Student: The target is an HTH domain-containing protein from Lachnospiraceae: MDDLRNILPTGKSNAISARELAAKIGVSDRVLRDIVTEDRVKGIVICSSSAGYYLPANKDEIREFCNFMEKRAKHSFIAIQSALRALGEVEGQQTFIP

The starting minibinder is: MPESKEERFARVFRALYREFAPIIRGGEDLPEELAEVLLRIAEENGVSLEEAKEVAQKVLLRIYIEIS

Here is the predicted structure of the unmutated complex.
């Protein structure tokens, strides 16, 4: 299968949903995710938003995507830190509960 | 030969990435499992939890770029 550069729309406003893209190329959502990952490893900049996938129209869209991913990674890290605190409390409670 | 800071960072990065990636790709209840992995990897690799957290932030960014 060739990469997604010839299939994806250009520009954030033209994003294609994962469901529509998977149907268009005849694969499952999981297989589509693998294809997107492989293309990104090859160096193709594939952006995403809540509306789906797109190729960046300009440098500002690339920056927007990077900021979006940084925000998601930051929120995940914050959740991990909260879980670390909760795990410490659960272990302490188990120690005191026969 | 003594391990440099960059070599230690790379070693911890690979260890965290190897375990974080399938958990995050799986899309299940993530934060507790990721936290347990983080604690274990820090201990196994002889790094402080704070150093492991710094590496984990970069690992998470890498994974979220890959899956988005």
């Amino acid at each position: 299968m060739d990469d997604l550069r010839n299939i994806l729309p250009t520009g954030k406003s033209n994003a294609i949903s994962a469901r529509e893209l998977a149907a268009k190329i005849g694969v499952s959502d999981r297989v589509l995710r693998d294809i997107v990952t492989e293309d990104r490893v090859k160096g193709i900049v594939i952006c995403s938003s809540s509306a789906g996938y797109y190729l960046p129209a300009n440098k500002d869209e690339i920056r927007e995507f990077c900021n979006f991913m940084e925000k998601r990674a930051k929120h995940s890290f914050i959740a991990i830190q909260s879980a670390l605190r909760a795990l410490g409390e659960v272990e302490g409670q188990q120690t005191f509960i026969p | 030969m003594p391990e440099s800071k960059e070599e230690r960072f790379a070693r911890v990065f690979r260890a965290l990435y190897r375990e974080f990636a399938p958990i995050i790709r799986g899309g299940e209840d993530l934060p507790e499992e990721l936290a347990e992995v983080l604690l274990r990897i820090a201990e196994e690799n002889g790094v402080s939890l704070e150093e492991a957290k710094e590496v984990a932030q970069k690992v998470l960014l890498r994974i979220y770029i890959e899956i988005s």

Tutor: However plausible they seem, all the structures and binding effects here are predictions, not measurements.

Student: Is the Pro31Arg/Lys53Phe/Leu60Val variant predicted to bind less well than the starting design?

Tutor: Yes, less well. These mutations fall in the binder's second and third helices, but neither design docks convincingly, so contacts cannot explain the difference. The starting design remains the parent.

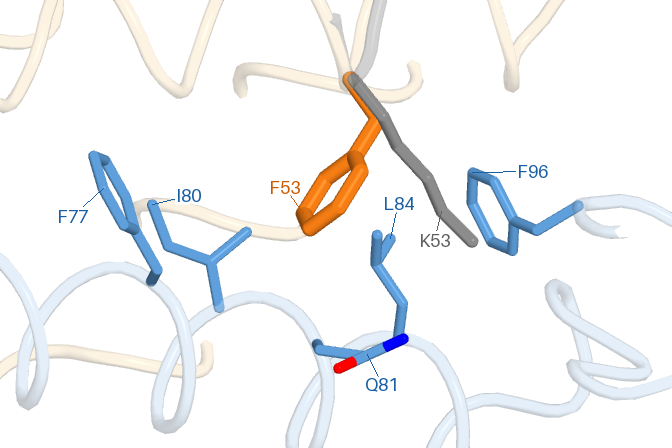
Lys53Phe near target Phe77, Ile80 and Leu84, with old side chains gray, new ones orange and target residues blue. Dashes in these pictures mark polar contacts in a single prediction; the text follows the consensus of the predictions, so the two can differ.

Student: Does Ala10Glu/Ile67Phe strengthen binding?

Tutor: Yes, greatly, by prediction, and it becomes the parent. A well-defined complex appears, with Phe67, at the end of the third helix, lying against target Arg33. Glu10, in the first helix, makes no lasting target contact. Aromatic rings pair well with arginine, but neither mutation can be credited alone.

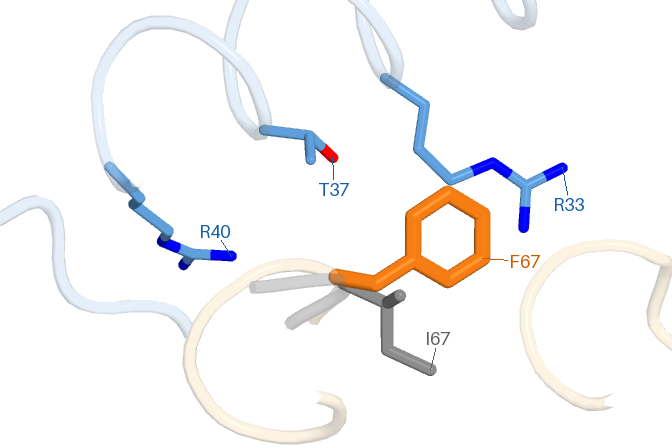
Ile67Phe with target Arg33, Thr37 and Arg40.

Student: What is the expected outcome of Phe20Tyr/Arg25Tyr?

Tutor: Probably much weaker binding. In the parent's first helix, Phe20 rests on target Ile80 and Arg25 grazes target Thr37. The variant has no reliable placement. A hydroxyl beside a hydrophobic residue could be costly, as could the lost charge.

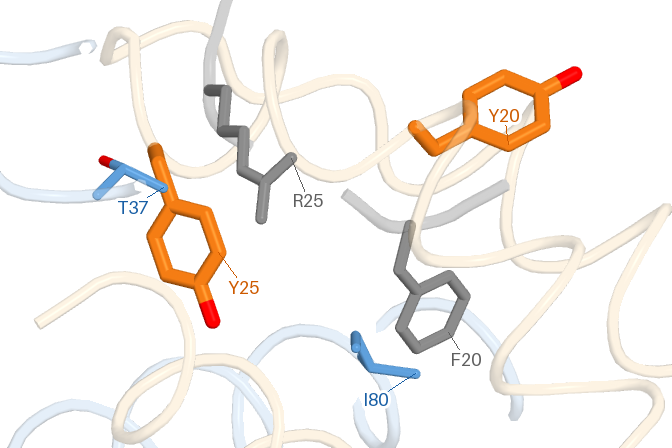
Phe20Tyr/Arg25Tyr with target Thr37 and Ile80.

Student: Does Asp29Asn/Leu60Phe bind less well than the parent?

Tutor: Yes, far less well in the prediction, with no dependable docking. The binder's loop residue Asp29 only brushes target Ser76, whereas Leu60 nestles against target Ser76, Phe77 and Ile80. A ring may be too bulky there, though the mutations aren't separated.

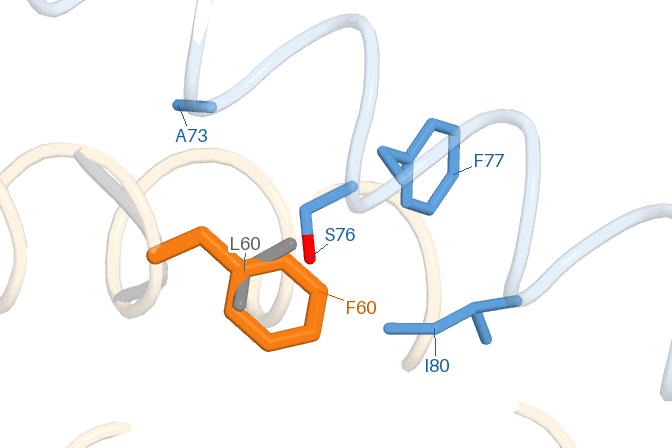
Leu60Phe with target Ala73, Ser76, Phe77 and Ile80.

Student: Does Pro31Ala strengthen binding?

Tutor: No, predicted binding stays about the same, and the parent is kept. Both residues touch target Ala79 from the second helix, so a small nonpolar side chain seems sufficient.

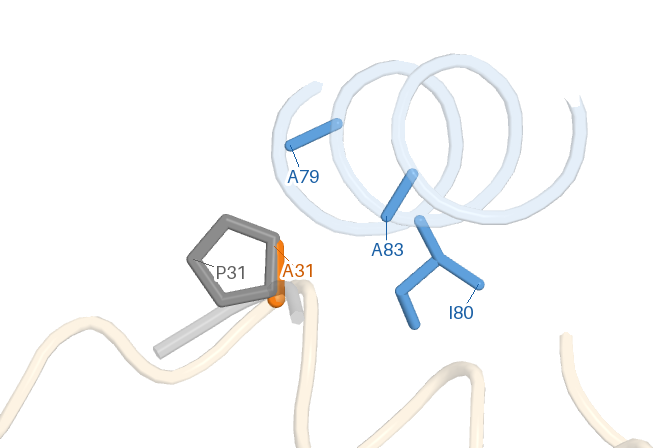
Pro31Ala with target Ala79, Ile80 and Ala83.

Student: What should we expect from Lys53Leu/Ala56Ile?

Tutor: Probably unchanged binding, so the parent stays. Leu53 covers target Phe77 and Leu84 as lysine does, and Ile56 meets that Phe77 more fully than alanine. Binder Leu39 reaches target Glu89, but binder Ser68 loses its hydrogen bond to target Arg72. The gains and loss may cancel.

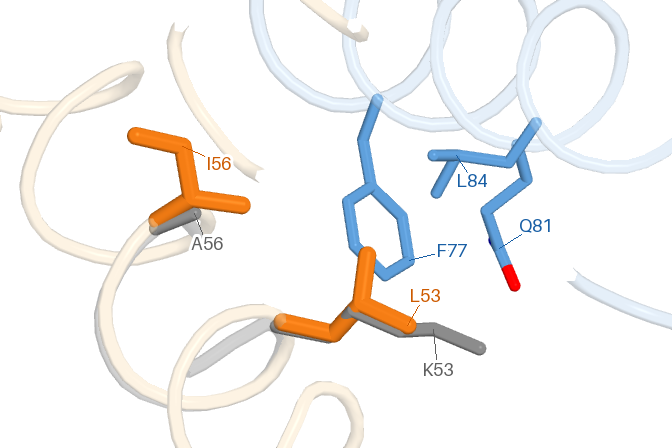
Lys53Leu/Ala56Ile with target Phe77, Gln81 and Leu84.

Student: Is Glu36Asp/Leu60Asp a weaker binder than the parent?

Tutor: Yes, much weaker by prediction, and its position on the target becomes uncertain. The parent's Glu36 hardly reaches target Leu87, so the likelier cause is placing a charge at binder position 60, against target Phe77 and Ile80.

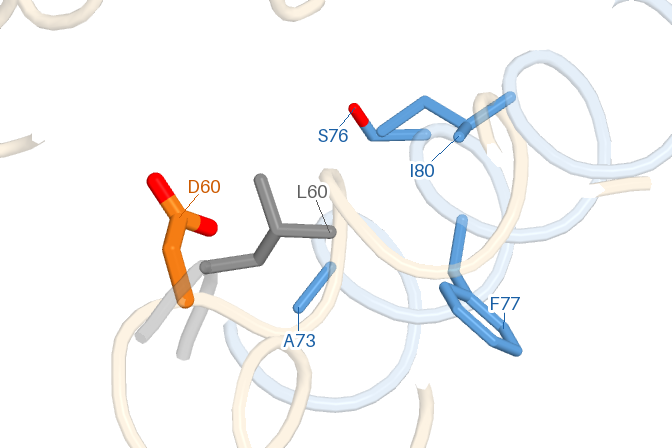
Leu60Asp with target Ala73, Ser76, Phe77 and Ile80.

Student: Does Glu36Arg/Glu66Leu/Phe67Val strengthen binding?

Tutor: Yes, modelled binding improves, making this the parent. Arg36 lies against target Leu87. Leu66 keeps the backbone hydrogen bonds to target Thr37 and Arg40, and its packing extends from target Val41 to Arg40. Val67 only skims the surface, giving up the ring's close contact with target Arg33, while binder Arg25 gains a salt bridge to target Asp34. Better nonpolar coverage may help, but the credit can't be divided.

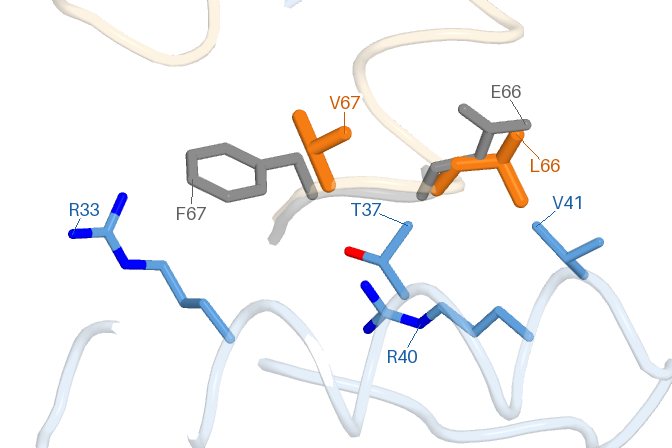
Glu66Leu/Phe67Val with target Arg33, Thr37, Arg40 and Val41.

Student: What is the expected outcome of Ala35Pro/Leu60Glu?

Tutor: Probably a large loss of binding, with no settled complex. In the parent, Ala35 sits against target Ala83 and Leu84, and Leu60 against target Ser76, Phe77 and Ile80. Proline can distort a helix and glutamate resists burial, so either could be responsible.

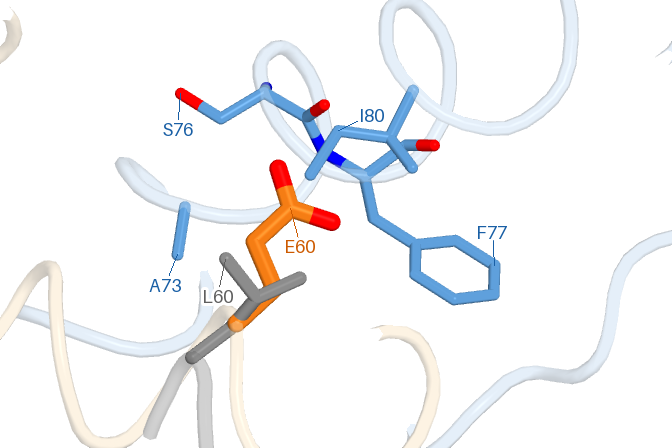
Leu60Glu with target Ala73, Ser76, Phe77 and Ile80.

Student: Does Leu34Lys bind less well than the parent?

Tutor: No, it is predicted to bind better and becomes the parent. This second-helix lysine keeps leucine's contact with target Ile80 and adds a hydrogen bond to target Ser76. A greasy stem with a polar tip seems to suit that pair. Binder Arg25 also gains a hydrogen bond to target Thr37, while binder Leu60 trades target Ile80 for Ala73.

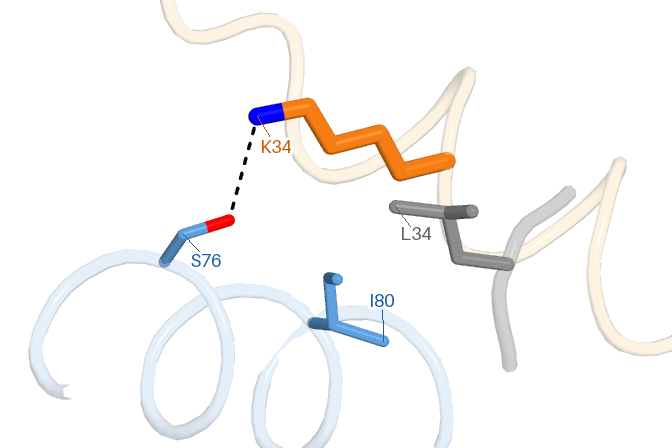
Leu34Lys with target Ser76 and Ile80.

Student: Does Ser68Gln strengthen binding?

Tutor: No, computed binding weakens, so serine stays. The binder's terminal residue still touches target Met69 and hydrogen-bonds to target Arg72, but its backbone bond moves from target Arg40 to Ser48. Binder Arg25 also loses its bond to target Thr37. The longer side chain may shift the fit.

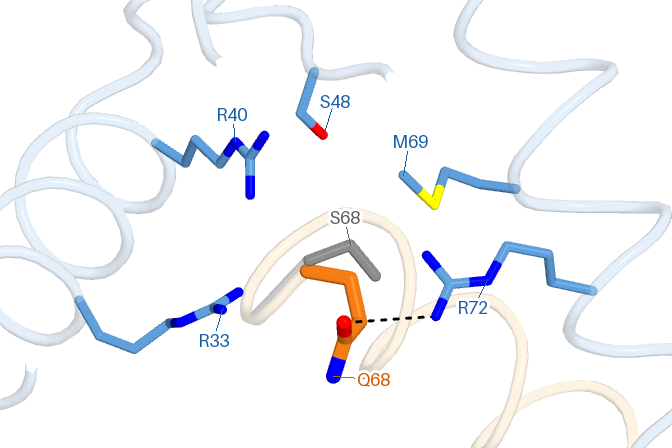
Ser68Gln with target Arg40, Ser48, Met69 and Arg72.

Student: What do you expect of Lys34His/Ala35Tyr?

Tutor: Probably much poorer binding, and no clear docking. Histidine may not reproduce lysine's reach across target Ile80 to Ser76, and tyrosine may crowd target Ala83 and Leu84, where alanine fits. Their effects can't be told apart.

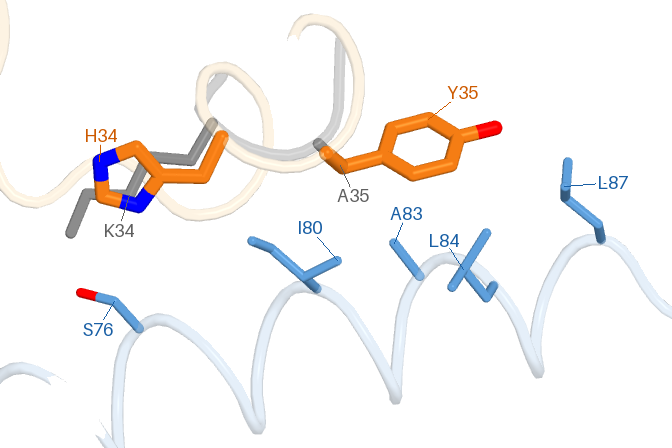
Lys34His/Ala35Tyr with target Ser76, Ile80, Ala83 and Leu84.

Student: Does Leu66Tyr bind less well than the parent?

Tutor: Yes, the predicted drop is large. Tyrosine still meets target Arg40 and Val41, but of the two backbone hydrogen bonds only that to target Thr37 survives. Binder Tyr64 loses its bond to target Ser76, and binder Leu61 leaves target Met69. The ring may displace this end of the helix.

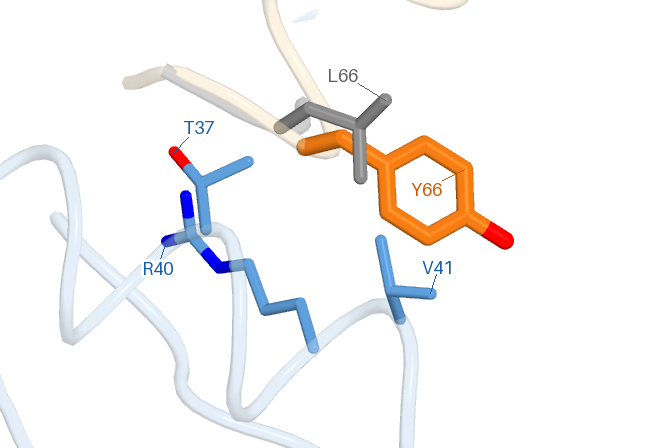
Leu66Tyr with target Thr37, Arg40 and Val41.

Student: Does Asp29Ser/Glu32Met/Leu66Ile strengthen binding?

Tutor: No, it is predicted to weaken sharply. Ser29 loses aspartate's faint contacts, while Met32 settles more fully than glutamate on target Ala83 and Leu87. Ile66 keeps the backbone bond to target Arg40 but loses the one to target Thr37, along with leucine's packing. Branching near the backbone may fit poorly, though that mutation isn't isolated.

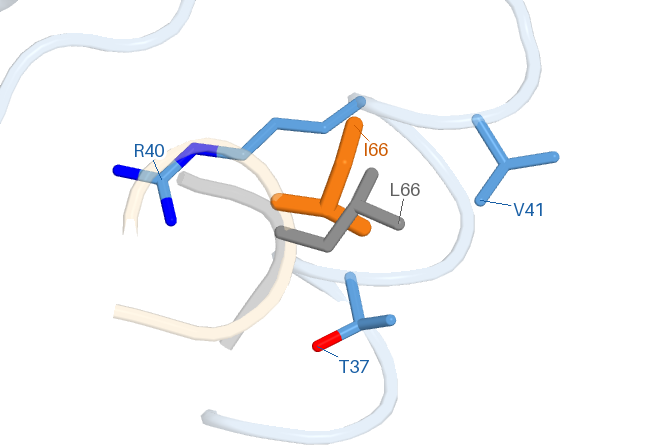
Leu66Ile with target Thr37, Arg40 and Val41.

Student: What is the expected outcome of Lys34Phe?

Tutor: Probably diminished binding. The ring touches target Ile80 but cannot hydrogen-bond to target Ser76, and binder Phe20 loses its own contact with that Ile80. Leucine also trails lysine here, suggesting that the polar tip matters.

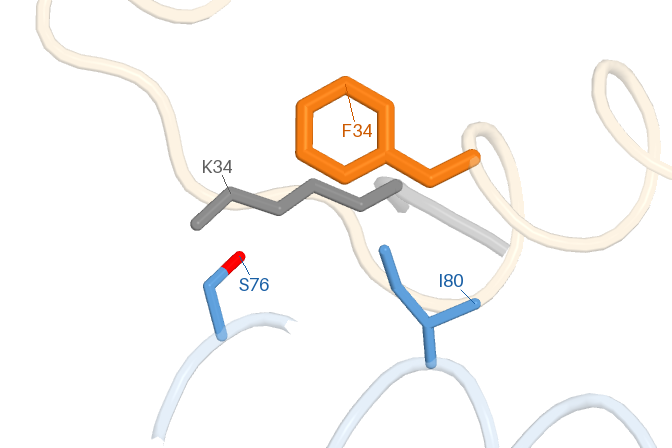
Lys34Phe with target Ser76 and Ile80.

Student: Does Leu39His bind less well than the parent?

Tutor: Yes, far less well by prediction. This second-helix residue leaves target Leu84 and hydrogen-bonds to target Glu89 instead, while binder Arg25 and Tyr64 lose their bonds to target Thr37 and Ser76. The new polar contact apparently cannot repay those losses.

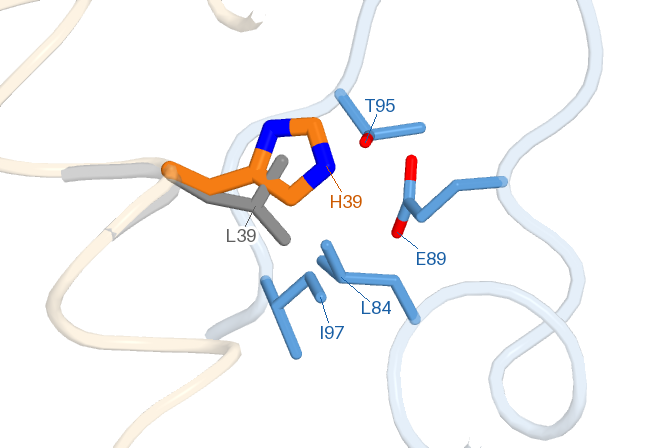
Leu39His with target Leu84 and Glu89.

Student: Does Arg36Glu/Lys53Thr strengthen binding?

Tutor: No, predicted binding gets weaker. Glu36 loses arginine's contact with target Leu87, and Thr53 touches target Phe77 instead of Leu84. Binder Ala35 and Phe20 also slip off target Ala83 and Ile80. Shorter side chains may cover this hydrophobic stretch less well, though neither mutation is isolated.

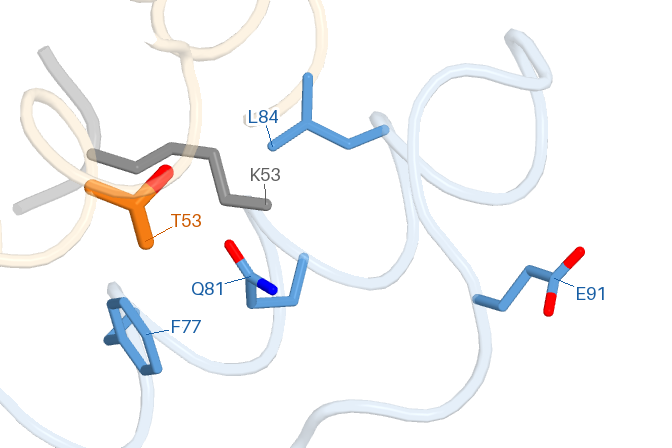
Lys53Thr with target Phe77, Gln81, Leu84 and Glu91.

Student: Which design comes out best?

Tutor: The parent from the Leu34Lys round, predicted to bind far better than the start through a well-defined interface. It carries Ala10Glu/Leu34Lys/Glu36Arg/Glu66Leu/Ile67Val: MPESKEERFERVFRALYREFAPIIRGGEDLPEEKARVLLRIAEENGVSLEEAKEVAQKVLLRIYILVS

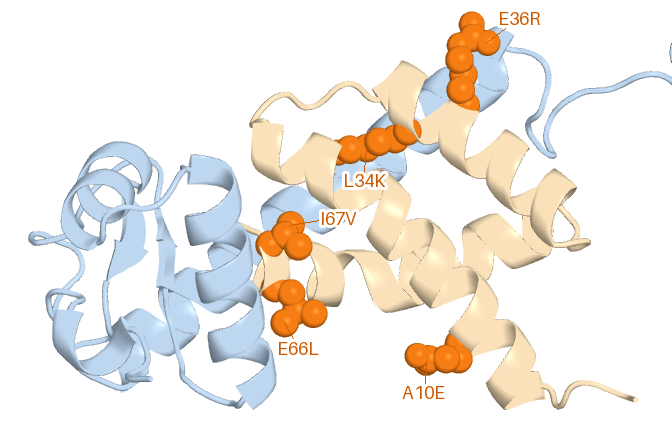
The final complex, with the target pale blue, the binder pale orange and mutated side chains as orange spheres.

Student: What does this target want from a binder?

Tutor: The predictions favor nonpolar coverage of the target's helical face from Met69 to Leu87. Binder Leu60, Leu61 and Tyr64 surround target Ala73, Phe20 covers target Ile80, and Ala35, Leu39, Leu49 and Lys53 meet target Leu84. Long side chains suit binder positions 34 and 36: lysine spans target Ile80 and Ser76, and arginine reaches target Leu87.

They also favor polar anchors. Binder Arg25 engages target Asp34 and Thr37, and the backbone of binder Ile65, Leu66 and Ser68 bonds to target Arg40, with leucine at 66 and serine at 68 the preferred side chains.

On the binder, they argue against rings at 34 and 66, histidine at 39 and glutamine at 68. Charge or bulk at 60 and proline or bulk at 35 also look unfavorable, although that evidence comes only from combined mutations.